The target is a HipA N-terminal subdomain 1 domain-containing protein from Acinetobacter.

Target sequence: MSEQKYHWYLIGYTFNDKSNNGNTRNFSIQLPLETFLPPVSKSKLNELSIIGAEWIQKNDPATQPENLFAISICYLGEMTQSQFNA

Starting nanobody: EVQLLESGGGEVQPGGSLRLSCAASGFTLSKYSMSWYRQAPGKQREWVSTITSRGLLMYAESVKGRFTISRDNAKNTLYLQMSSLRAEDTAVYYCAKFVPFYSSGIATLYKYWGQGTLVTVKP

Modelled complex:
């Protein structure tokens, strides 16, 4: 259990929040994947944007995002959840 | 047992309109991100539009302002209303269930899709 490693990413997102006058907001997520993400095609970027949209709606349900998309992908390395949380 | 059945494709003139439907069975459509993809002959399948589980609408730049994604939860059906159609929109359109599955801190990207429906925009 504690030996399962993942490829960890910090993915940055931007959007305009209709619930806040259309102001630009940014957030990031810590995303563990079982597989190495690259190469990252446009199709994969769109799918990462869907992940960000679902995440922000769950974690800040008052938001009304527009133009939400992934703006950065940072590879953090391969490690276990325990290692990531240390 | 996830099943997605697309319909509503056909031939239209440039500038015309068409509404595609995707009947879902084996799951509750509104609990997931649902997407439309399309594939023109000889091209890779490309993303068109998504409605998230909470109802956020997302569109590829090439279709913004012309296509509208929606769903009818009572009919468990996803829709794509297409307008101002162009020759470049000719493709087989696929409905897809997009599952950003989070289990034990893991996000897994699963897609399930149907057989597609052909849209032909005549010159």
């Amino acid at each position: 259990m504690s030996e399962q490693k993942y490829h960890w990413y910090l993915i940055g997102y931007t959007f305009n929040d209709k619930s806040n006058n259309g102001n630009t907001r940014n957030f990031s997520i810590q995303l563990p994947l079982e597989t190495f993400l690259p190469p990252v095609s446009k199709s994969k970027l769109n799918e990462l944007s869907i992940i960000g949209a679902e995440w922000i709606q769950k974690n800040d349900p008052a938001t009304q995002p527009e133009n939400l998309f992934a703006i950065s992908i940072c590879y953090l390395g391969e490690m276990t959840q325990s290692q990531f949380n240390a | 047992e996830v099943q997605l059945l697309e319909s509503g494709g056909g031939e239209v003139q440039p500038g015309g309109s068409l509404r595609l439907s995707c009947a879902a069975s084996g799951f509750t459509l509104s609990k997931y991100s649902m997407s439309w993809y399309r594939q023109a002959p000889g091209k890779q399948r490309e993303w068109v539009s998504t409605i998230t589980s909470r109802g956020l609408l997302m569109y590829a730049e090439s279709v913004k302002g012309r296509f509208t994604i929606s769903r009818d939860n009572a009919k468990n059906t996803l829709y794509l209303q297409m307008s101002s159609l162009r020759a470049e929109d000719t493709a087989v359109y696929y409905c897809a269930k997009f599952v950003p599955f989070y289990s034990s801190g893991i996000a897994t990207l699963y897609k399930y899709w149907g057989q597609g429906t052909l849209v032909t925009v005549k010159p």

All structures and binding outcomes described here were computed, not measured in experiments.

The first candidate changed the nanobody's threonine 52 to asparagine (numbering sequentially along each chain), and it ranked worse than the starting design. In CDR2, Thr52 had made a hydrogen bond to the target's Gln57. Asparagine kept that bond and added packing against target Glu54, while the binder's Ile106 reached target Pro32. The pose shifted, however, suggesting that the longer side chain fitted only at some cost to the overall arrangement.

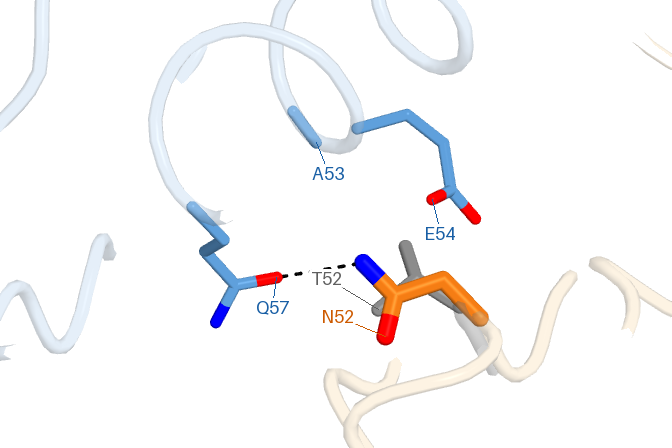
Threonine 52 to asparagine, with the old side chain in gray, the new one in orange, and target Ala53, Glu54 and Gln57 in blue. Each close-up shows one of several predicted models, with close polar atoms joined by dashes; the discussion ignores those that don't recur across predictions.

Two CDR3 replacements, phenylalanine 98 to tryptophan and proline 100 to threonine, were together predicted to weaken binding. The larger ring kept its contact with target Ile50 and added Glu47, and the binder's Ile106 again met target Pro32. But where proline had rested against target Glu54, threonine found no stable partner. Either replacement could have been responsible.

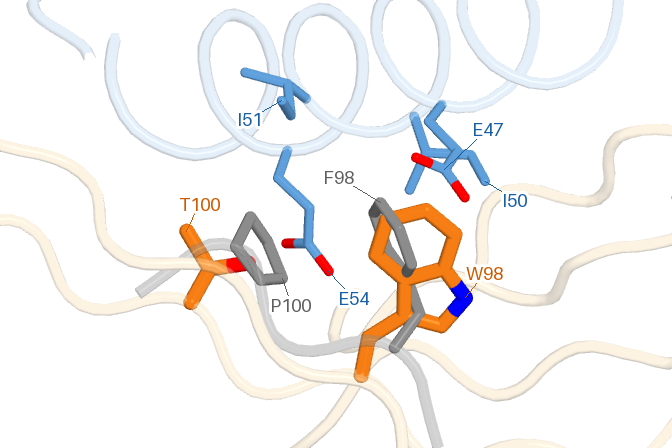
Phenylalanine 98 to tryptophan and proline 100 to threonine, with target Glu47, Ile50, Ile51 and Glu54.

Changing serine 33 to tryptophan in CDR1 ranked far worse. The serine had formed a hydrogen bond with target Glu54, and with tryptophan there the nanobody could no longer be placed reliably on the target. A bulky ring probably could not stand in for a small hydroxyl beside that carboxylate.

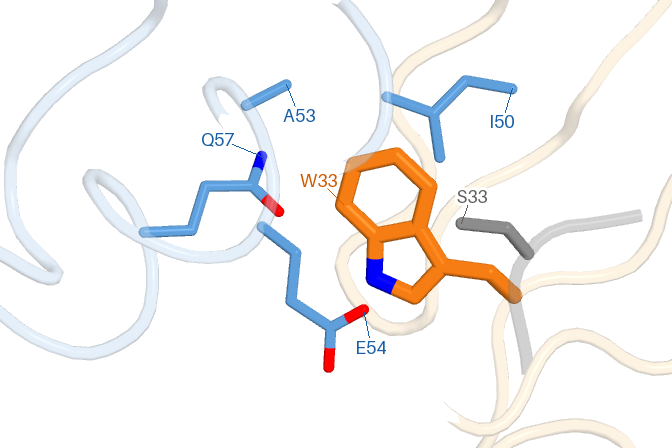
Serine 33 to tryptophan, near target Ile50, Ala53, Glu54 and Gln57.

Serine 53 to tyrosine, in CDR2, was expected to reduce affinity. The binder's Ser53 had hydrogen-bonded to target Glu54 through both its backbone and its side chain, whereas tyrosine only leaned against that residue. Its hydroxyl likely sat too far out to do the same job, and a new contact between binder Ala107 and target Pro32 did not make up the difference.

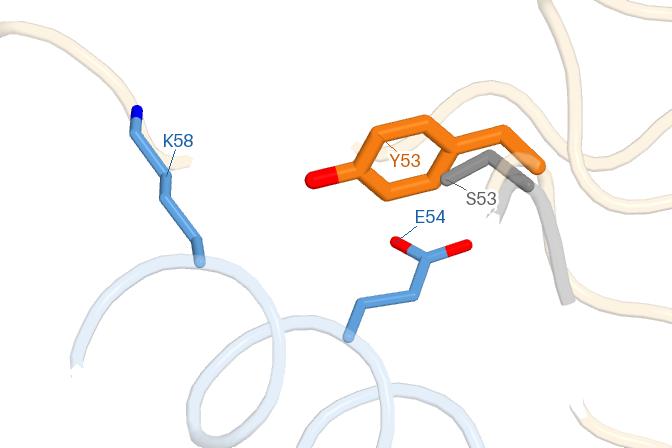
Serine 53 to tyrosine, beside target Glu54 and Lys58.

The candidate carrying tyrosine 102 to leucine ranked better and became the current lead. Neither residue made a consistent contact with the target from this CDR3 position, so direct contacts do not explain the gain. An effect on the shape of the loop is one possibility. Leu102 was carried forward.

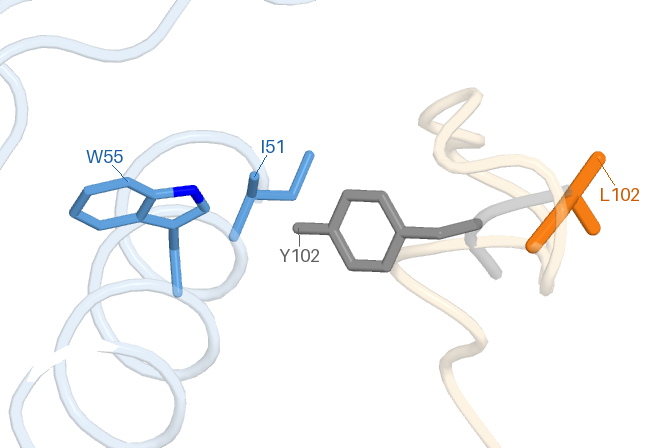
Tyrosine 102 to leucine, with target Ile51 and Trp55.

On that background, alanine 107 to phenylalanine was predicted to weaken binding. This CDR3 alanine had sat against target Leu31, with its backbone hydrogen-bonded to the backbone of target Pro32. Phenylalanine touched both residues but gave up the bond, and the binder's Phe101 lost its packing against target Leu31 and Ile51. The extra bulk may have kept the loop from lying close.

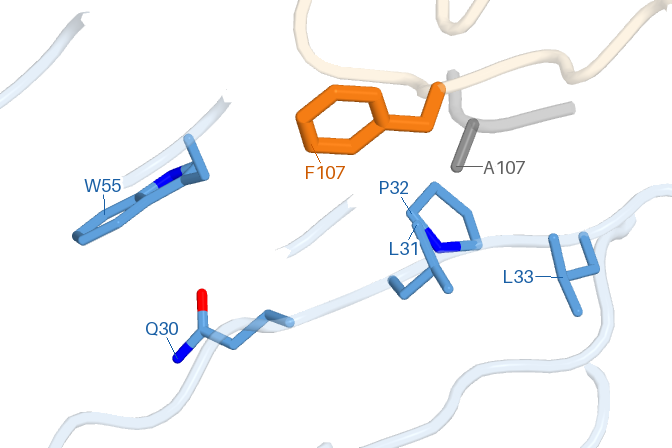
Alanine 107 to phenylalanine, among target Leu31, Pro32, Leu33 and Trp55.

A large drop in predicted affinity followed the replacement of methionine 58 with serine. From CDR2, the long, flexible methionine had stretched across target Ser49, Ile50 and Ala53. The serine variant yielded no trustworthy binding arrangement, plausibly because a short polar side chain could not cover this largely nonpolar patch of helix.

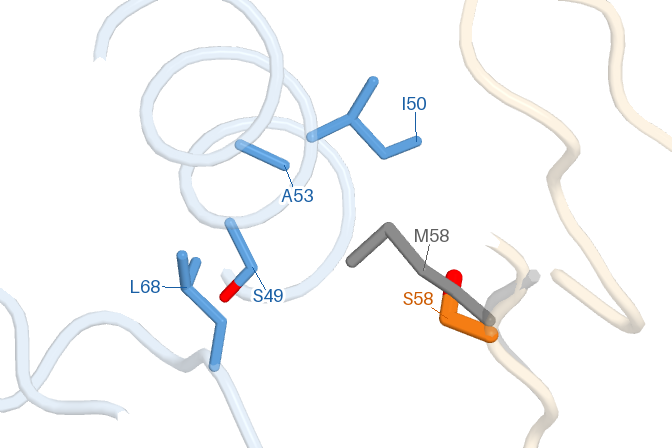
Methionine 58 to serine, with the variant overlaid on the earlier pose beside target Ser49, Ile50, Ala53 and Leu68.

Pairing phenylalanine 98 to tyrosine with proline 100 to serine ranked worse. In the current lead, Phe98 lay against target Glu47, Ile50 and Ile51, and Pro100 also met Ile51. Tyrosine retained only Ile50, serine had no lasting contact, and the binder's Phe101 came away from target Leu31 and Ile51. Both replacements added polarity near a hydrophobic surface, though this candidate could not separate their effects.

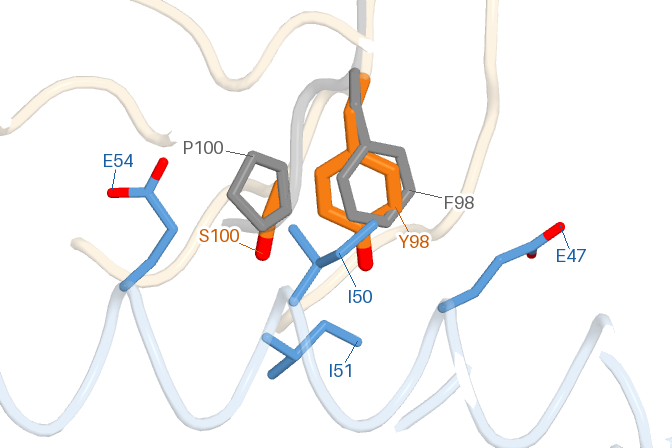
Phenylalanine 98 to tyrosine and proline 100 to serine, with target Glu47, Ile50, Ile51 and Glu54.

Made alone, phenylalanine 98 to tyrosine ranked far worse than the current lead. Again the ring kept only target Ile50, and the binder's Phe101 lost target Ile51. The added hydroxyl was enough to do harm, perhaps because it could not be accommodated without moving the ring. The contacts do not reveal why the drop was milder when serine occupied binder position 100.

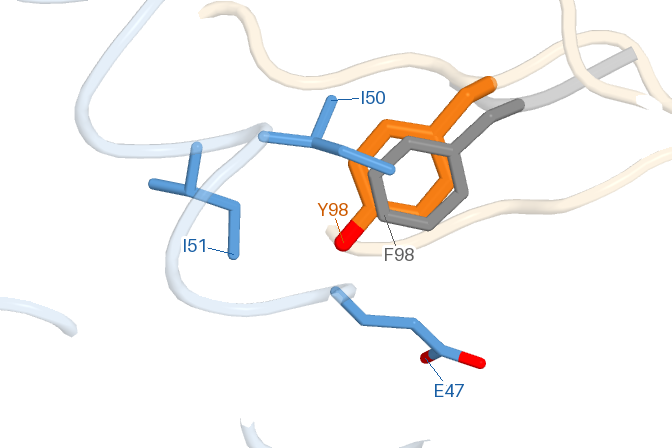
Phenylalanine 98 to tyrosine, beside target Glu47, Ile50 and Ile51.

Serine 53 to threonine was predicted to strengthen binding, and it joined Leu102 in the current lead. Threonine preserved the backbone and side-chain hydrogen bonds to target Glu54 and also packed against it. Elsewhere, binder Arg54 gained a hydrogen bond to the backbone of target Gln57, and binder Leu109 met target Lys44. Unlike tyrosine, threonine holds its hydroxyl as close to the backbone as serine does, which likely let it add a methyl group without sacrificing the bonding.

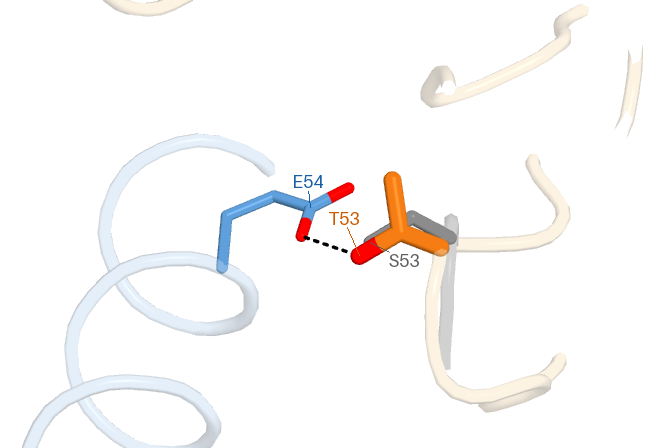
Serine 53 to threonine, next to target Glu54.

The combination of phenylalanine 98 to tryptophan and phenylalanine 101 to isoleucine was expected to reduce affinity. Tryptophan contacted target Glu47 and Ile50 but missed Ile51, while isoleucine kept target Ile51 but lost Leu31. The binder's Lys111 also parted from target Glu47. The original phenylalanines seemed to match this surface better, although neither replacement could be blamed individually.

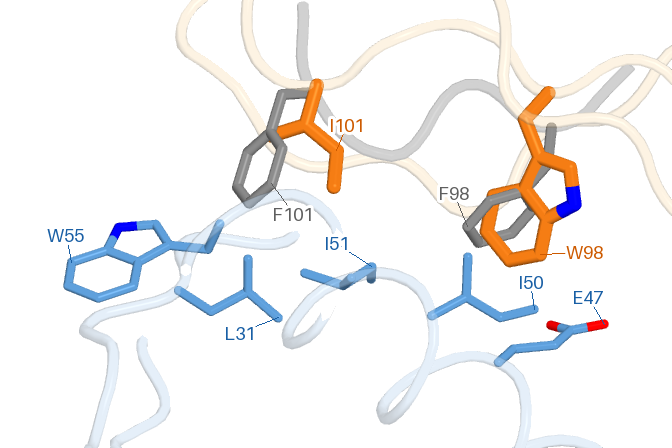
Phenylalanine 98 to tryptophan and phenylalanine 101 to isoleucine, with target Leu31, Glu47, Ile50, Ile51 and Trp55.

With serine 33 to alanine, the design ranked worse. The hydrogen bond to target Glu54 disappeared, leaving a methyl group that only grazed Glu54 and Ile50, and the binder's Leu109 traded target Lys44 for Ile51. Since both a small and a large replacement had fared poorly here, the serine hydroxyl itself appeared to matter.

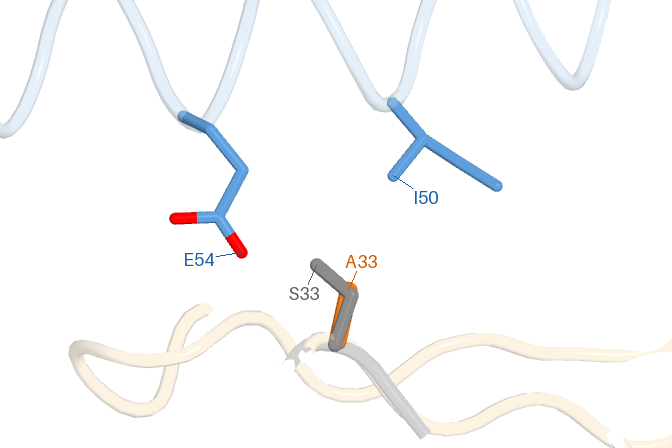
Serine 33 to alanine, near target Ile50 and Glu54.

Threonine 52 to serine was predicted to weaken binding sharply. In the current lead, Thr52 packed against target Glu54 and hydrogen-bonded to Gln57, but the variant had no dependable pose to compare. Serine retains the hydroxyl and lacks only a methyl group. Taken with the asparagine result, this suggested that threonine's compact, branched shape mattered along with its ability to bond.

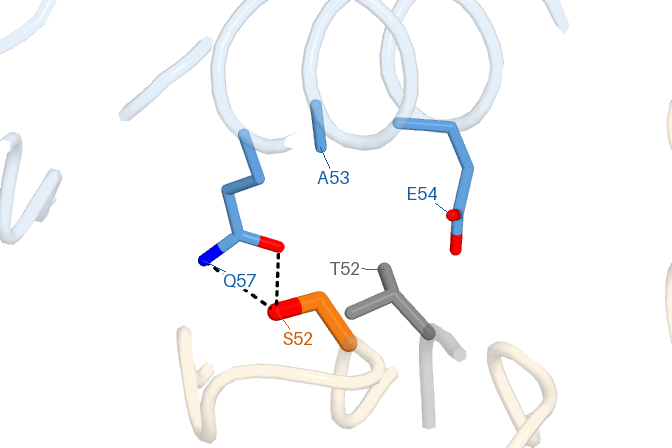
Threonine 52 to serine, beside target Ala53, Glu54 and Gln57.

In CDR3, glycine 105 to tryptophan ranked far worse. Glycine had only brushed target Pro32, whereas tryptophan settled against target Leu33 and Ile51. Meanwhile, binder Arg54 lost its bond to the backbone of target Gln57, and binder Leu109 lost target Lys44. Making room for the ring, or giving up glycine's backbone freedom, may have disturbed more than the new packing could repay.

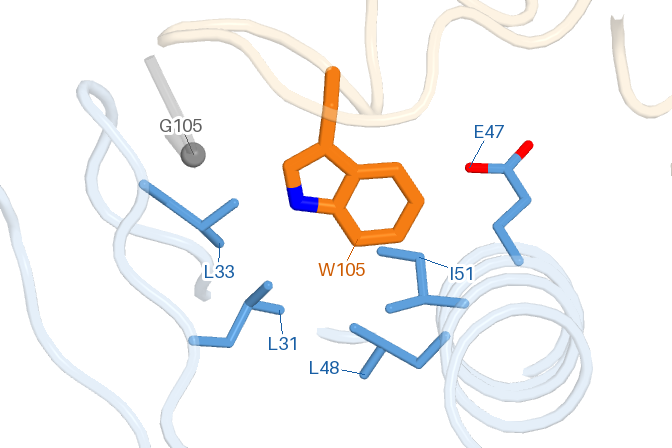
Glycine 105 to tryptophan, with the earlier binder overlaid on the new pose near target Leu31, Leu33 and Ile51.

Changing arginine 54 to glycine along with isoleucine 106 to valine left predicted binding about the same, so the current lead stayed. In CDR2, arginine's packing and hydrogen bond with target Gln57 dwindled to a glancing touch. In CDR3, valine contacted target Tyr6 and Pro32 just as isoleucine had. The arginine's contacts may have been dispensable, unless the valine offset their loss.

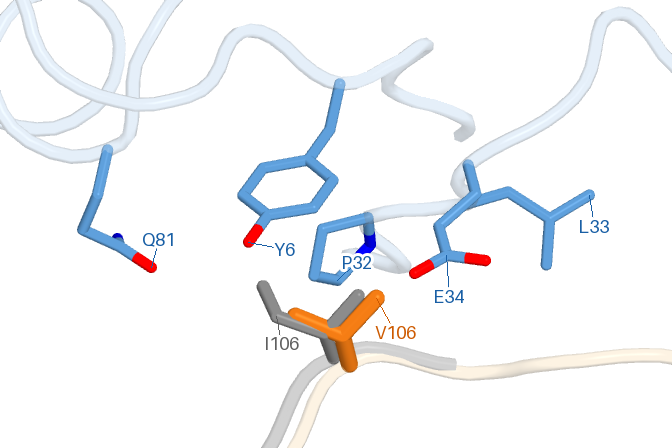
Isoleucine 106 to valine, with target Tyr6, Pro32, Leu33 and Glu34.

Isoleucine 106 to valine together with leucine 109 to phenylalanine was expected to enhance affinity, and both entered the current lead. Valine kept target Tyr6 but let go of Pro32. Further along CDR3, leucine had touched only target Lys44, while phenylalanine nestled among Leu33, Leu37, Lys44, Glu47, Leu48 and Ile51. A broad, nonpolar ring suits such a site, lined by aliphatic residues and the carbon stems of charged ones. That packing is a plausible explanation, but neither replacement was tested alone, so the gain belongs to the pair.

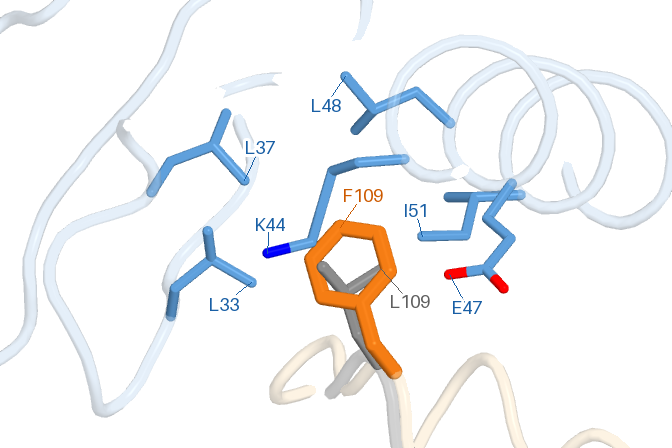
Leucine 109 to phenylalanine, among target Leu33, Leu37, Lys44, Glu47, Leu48 and Ile51.

A candidate combining serine 35 to methionine and phenylalanine 101 to asparagine ranked far worse. In CDR1, methionine pressed against target Ile50, which serine had scarcely reached. Asparagine, however, kept none of phenylalanine's packing with target Leu31, Ile51 and Trp55. The binder also lost contacts from Trp47 to target Ile50 and from Met58 to target Ala53, plus Arg54's bond to target Gln57. Removing the aromatic cover could have been costly, as could crowding by the new methionine.

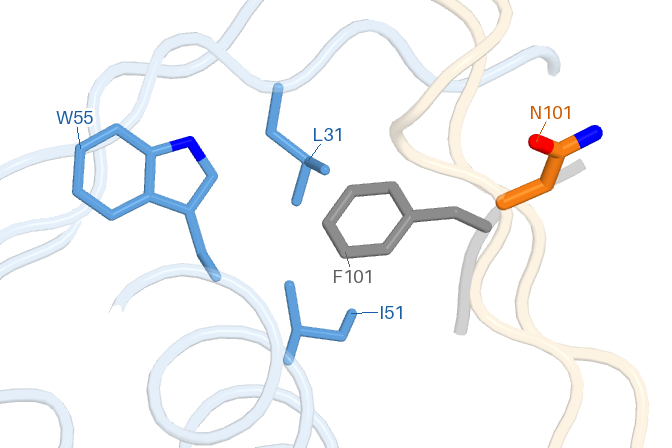
Phenylalanine 101 to asparagine, near target Leu31, Ile51 and Trp55.

Proline 100 to glutamate was expected to reduce affinity greatly. Proline had rested on target Ile51, while glutamate made no persistent contact. Binder Val106 picked up target Pro32, but binder Ala107 lost target Leu31, and binder Tyr110 lost its hydrogen bond to target Glu34. Proline's rigid ring may have organized CDR3, and a negative charge was probably unwelcome near a target helix bearing Glu47 and Glu54.

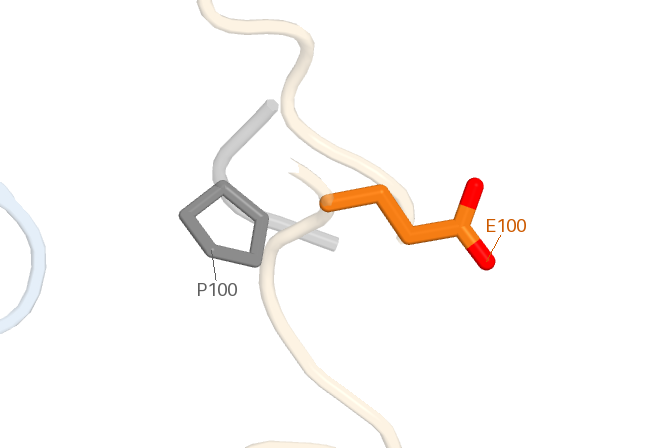
Proline 100 to glutamate, with the earlier binder overlaid on the new pose.

The best design overall carried serine 53 to threonine, tyrosine 102 to leucine, isoleucine 106 to valine and leucine 109 to phenylalanine. It ranked far better than the starting nanobody, and its interface was predicted with confidence.

Final sequence: EVQLLESGGGEVQPGGSLRLSCAASGFTLSKYSMSWYRQAPGKQREWVSTITTRGLLMYAESVKGRFTISRDNAKNTLYLQMSSLRAEDTAVYYCAKFVPFLSSGVATFYKYWGQGTLVTVKP

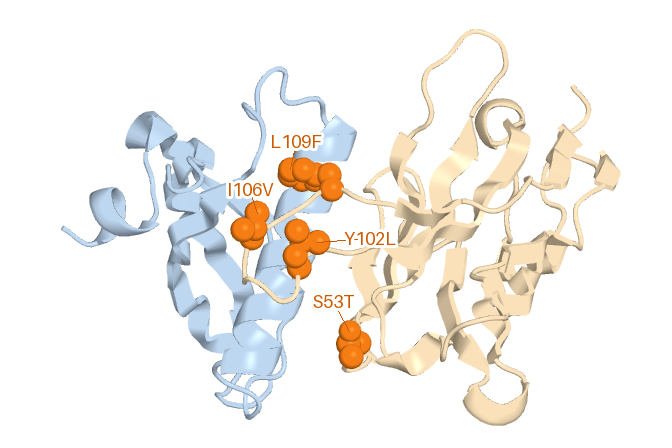
The final complex, with the target in pale blue, the binder in pale orange and the side chains that differ from the start as orange spheres.

Against this target, the predictions favored compact hydroxyl-bearing residues facing Glu54 and Gln57, supplied by the binder's Ser33, Thr52 and Thr53. They also favored closely fitted hydrophobic side chains: binder Met58 and Phe98 over target Ile50, binder Pro100 and Phe101 around target Ile51, and binder Phe109, introduced with Val106, between the target's helix and the loop near Leu37. A small residue at binder position 107 allowed backbone bonding to target Pro32, and leucine was preferred to tyrosine at binder position 102 for reasons the contacts left open.

Other modelled contacts came from positions that were never varied. The binder's Tyr37 hydrogen-bonded to target Glu47, its Lys111 formed a salt bridge with the same glutamate, and its Tyr110 bonded to target Glu34, while its Trp47, Thr50 and Leu56 added packing.

The predictions argued against large aromatics at binder positions 33, 53, 105 and 107, against trimming Ser33 or Thr52, and against polar replacements in the hydrophobic group. Added bulk was favored only where the hydrogen bonds and the main packing around it survived.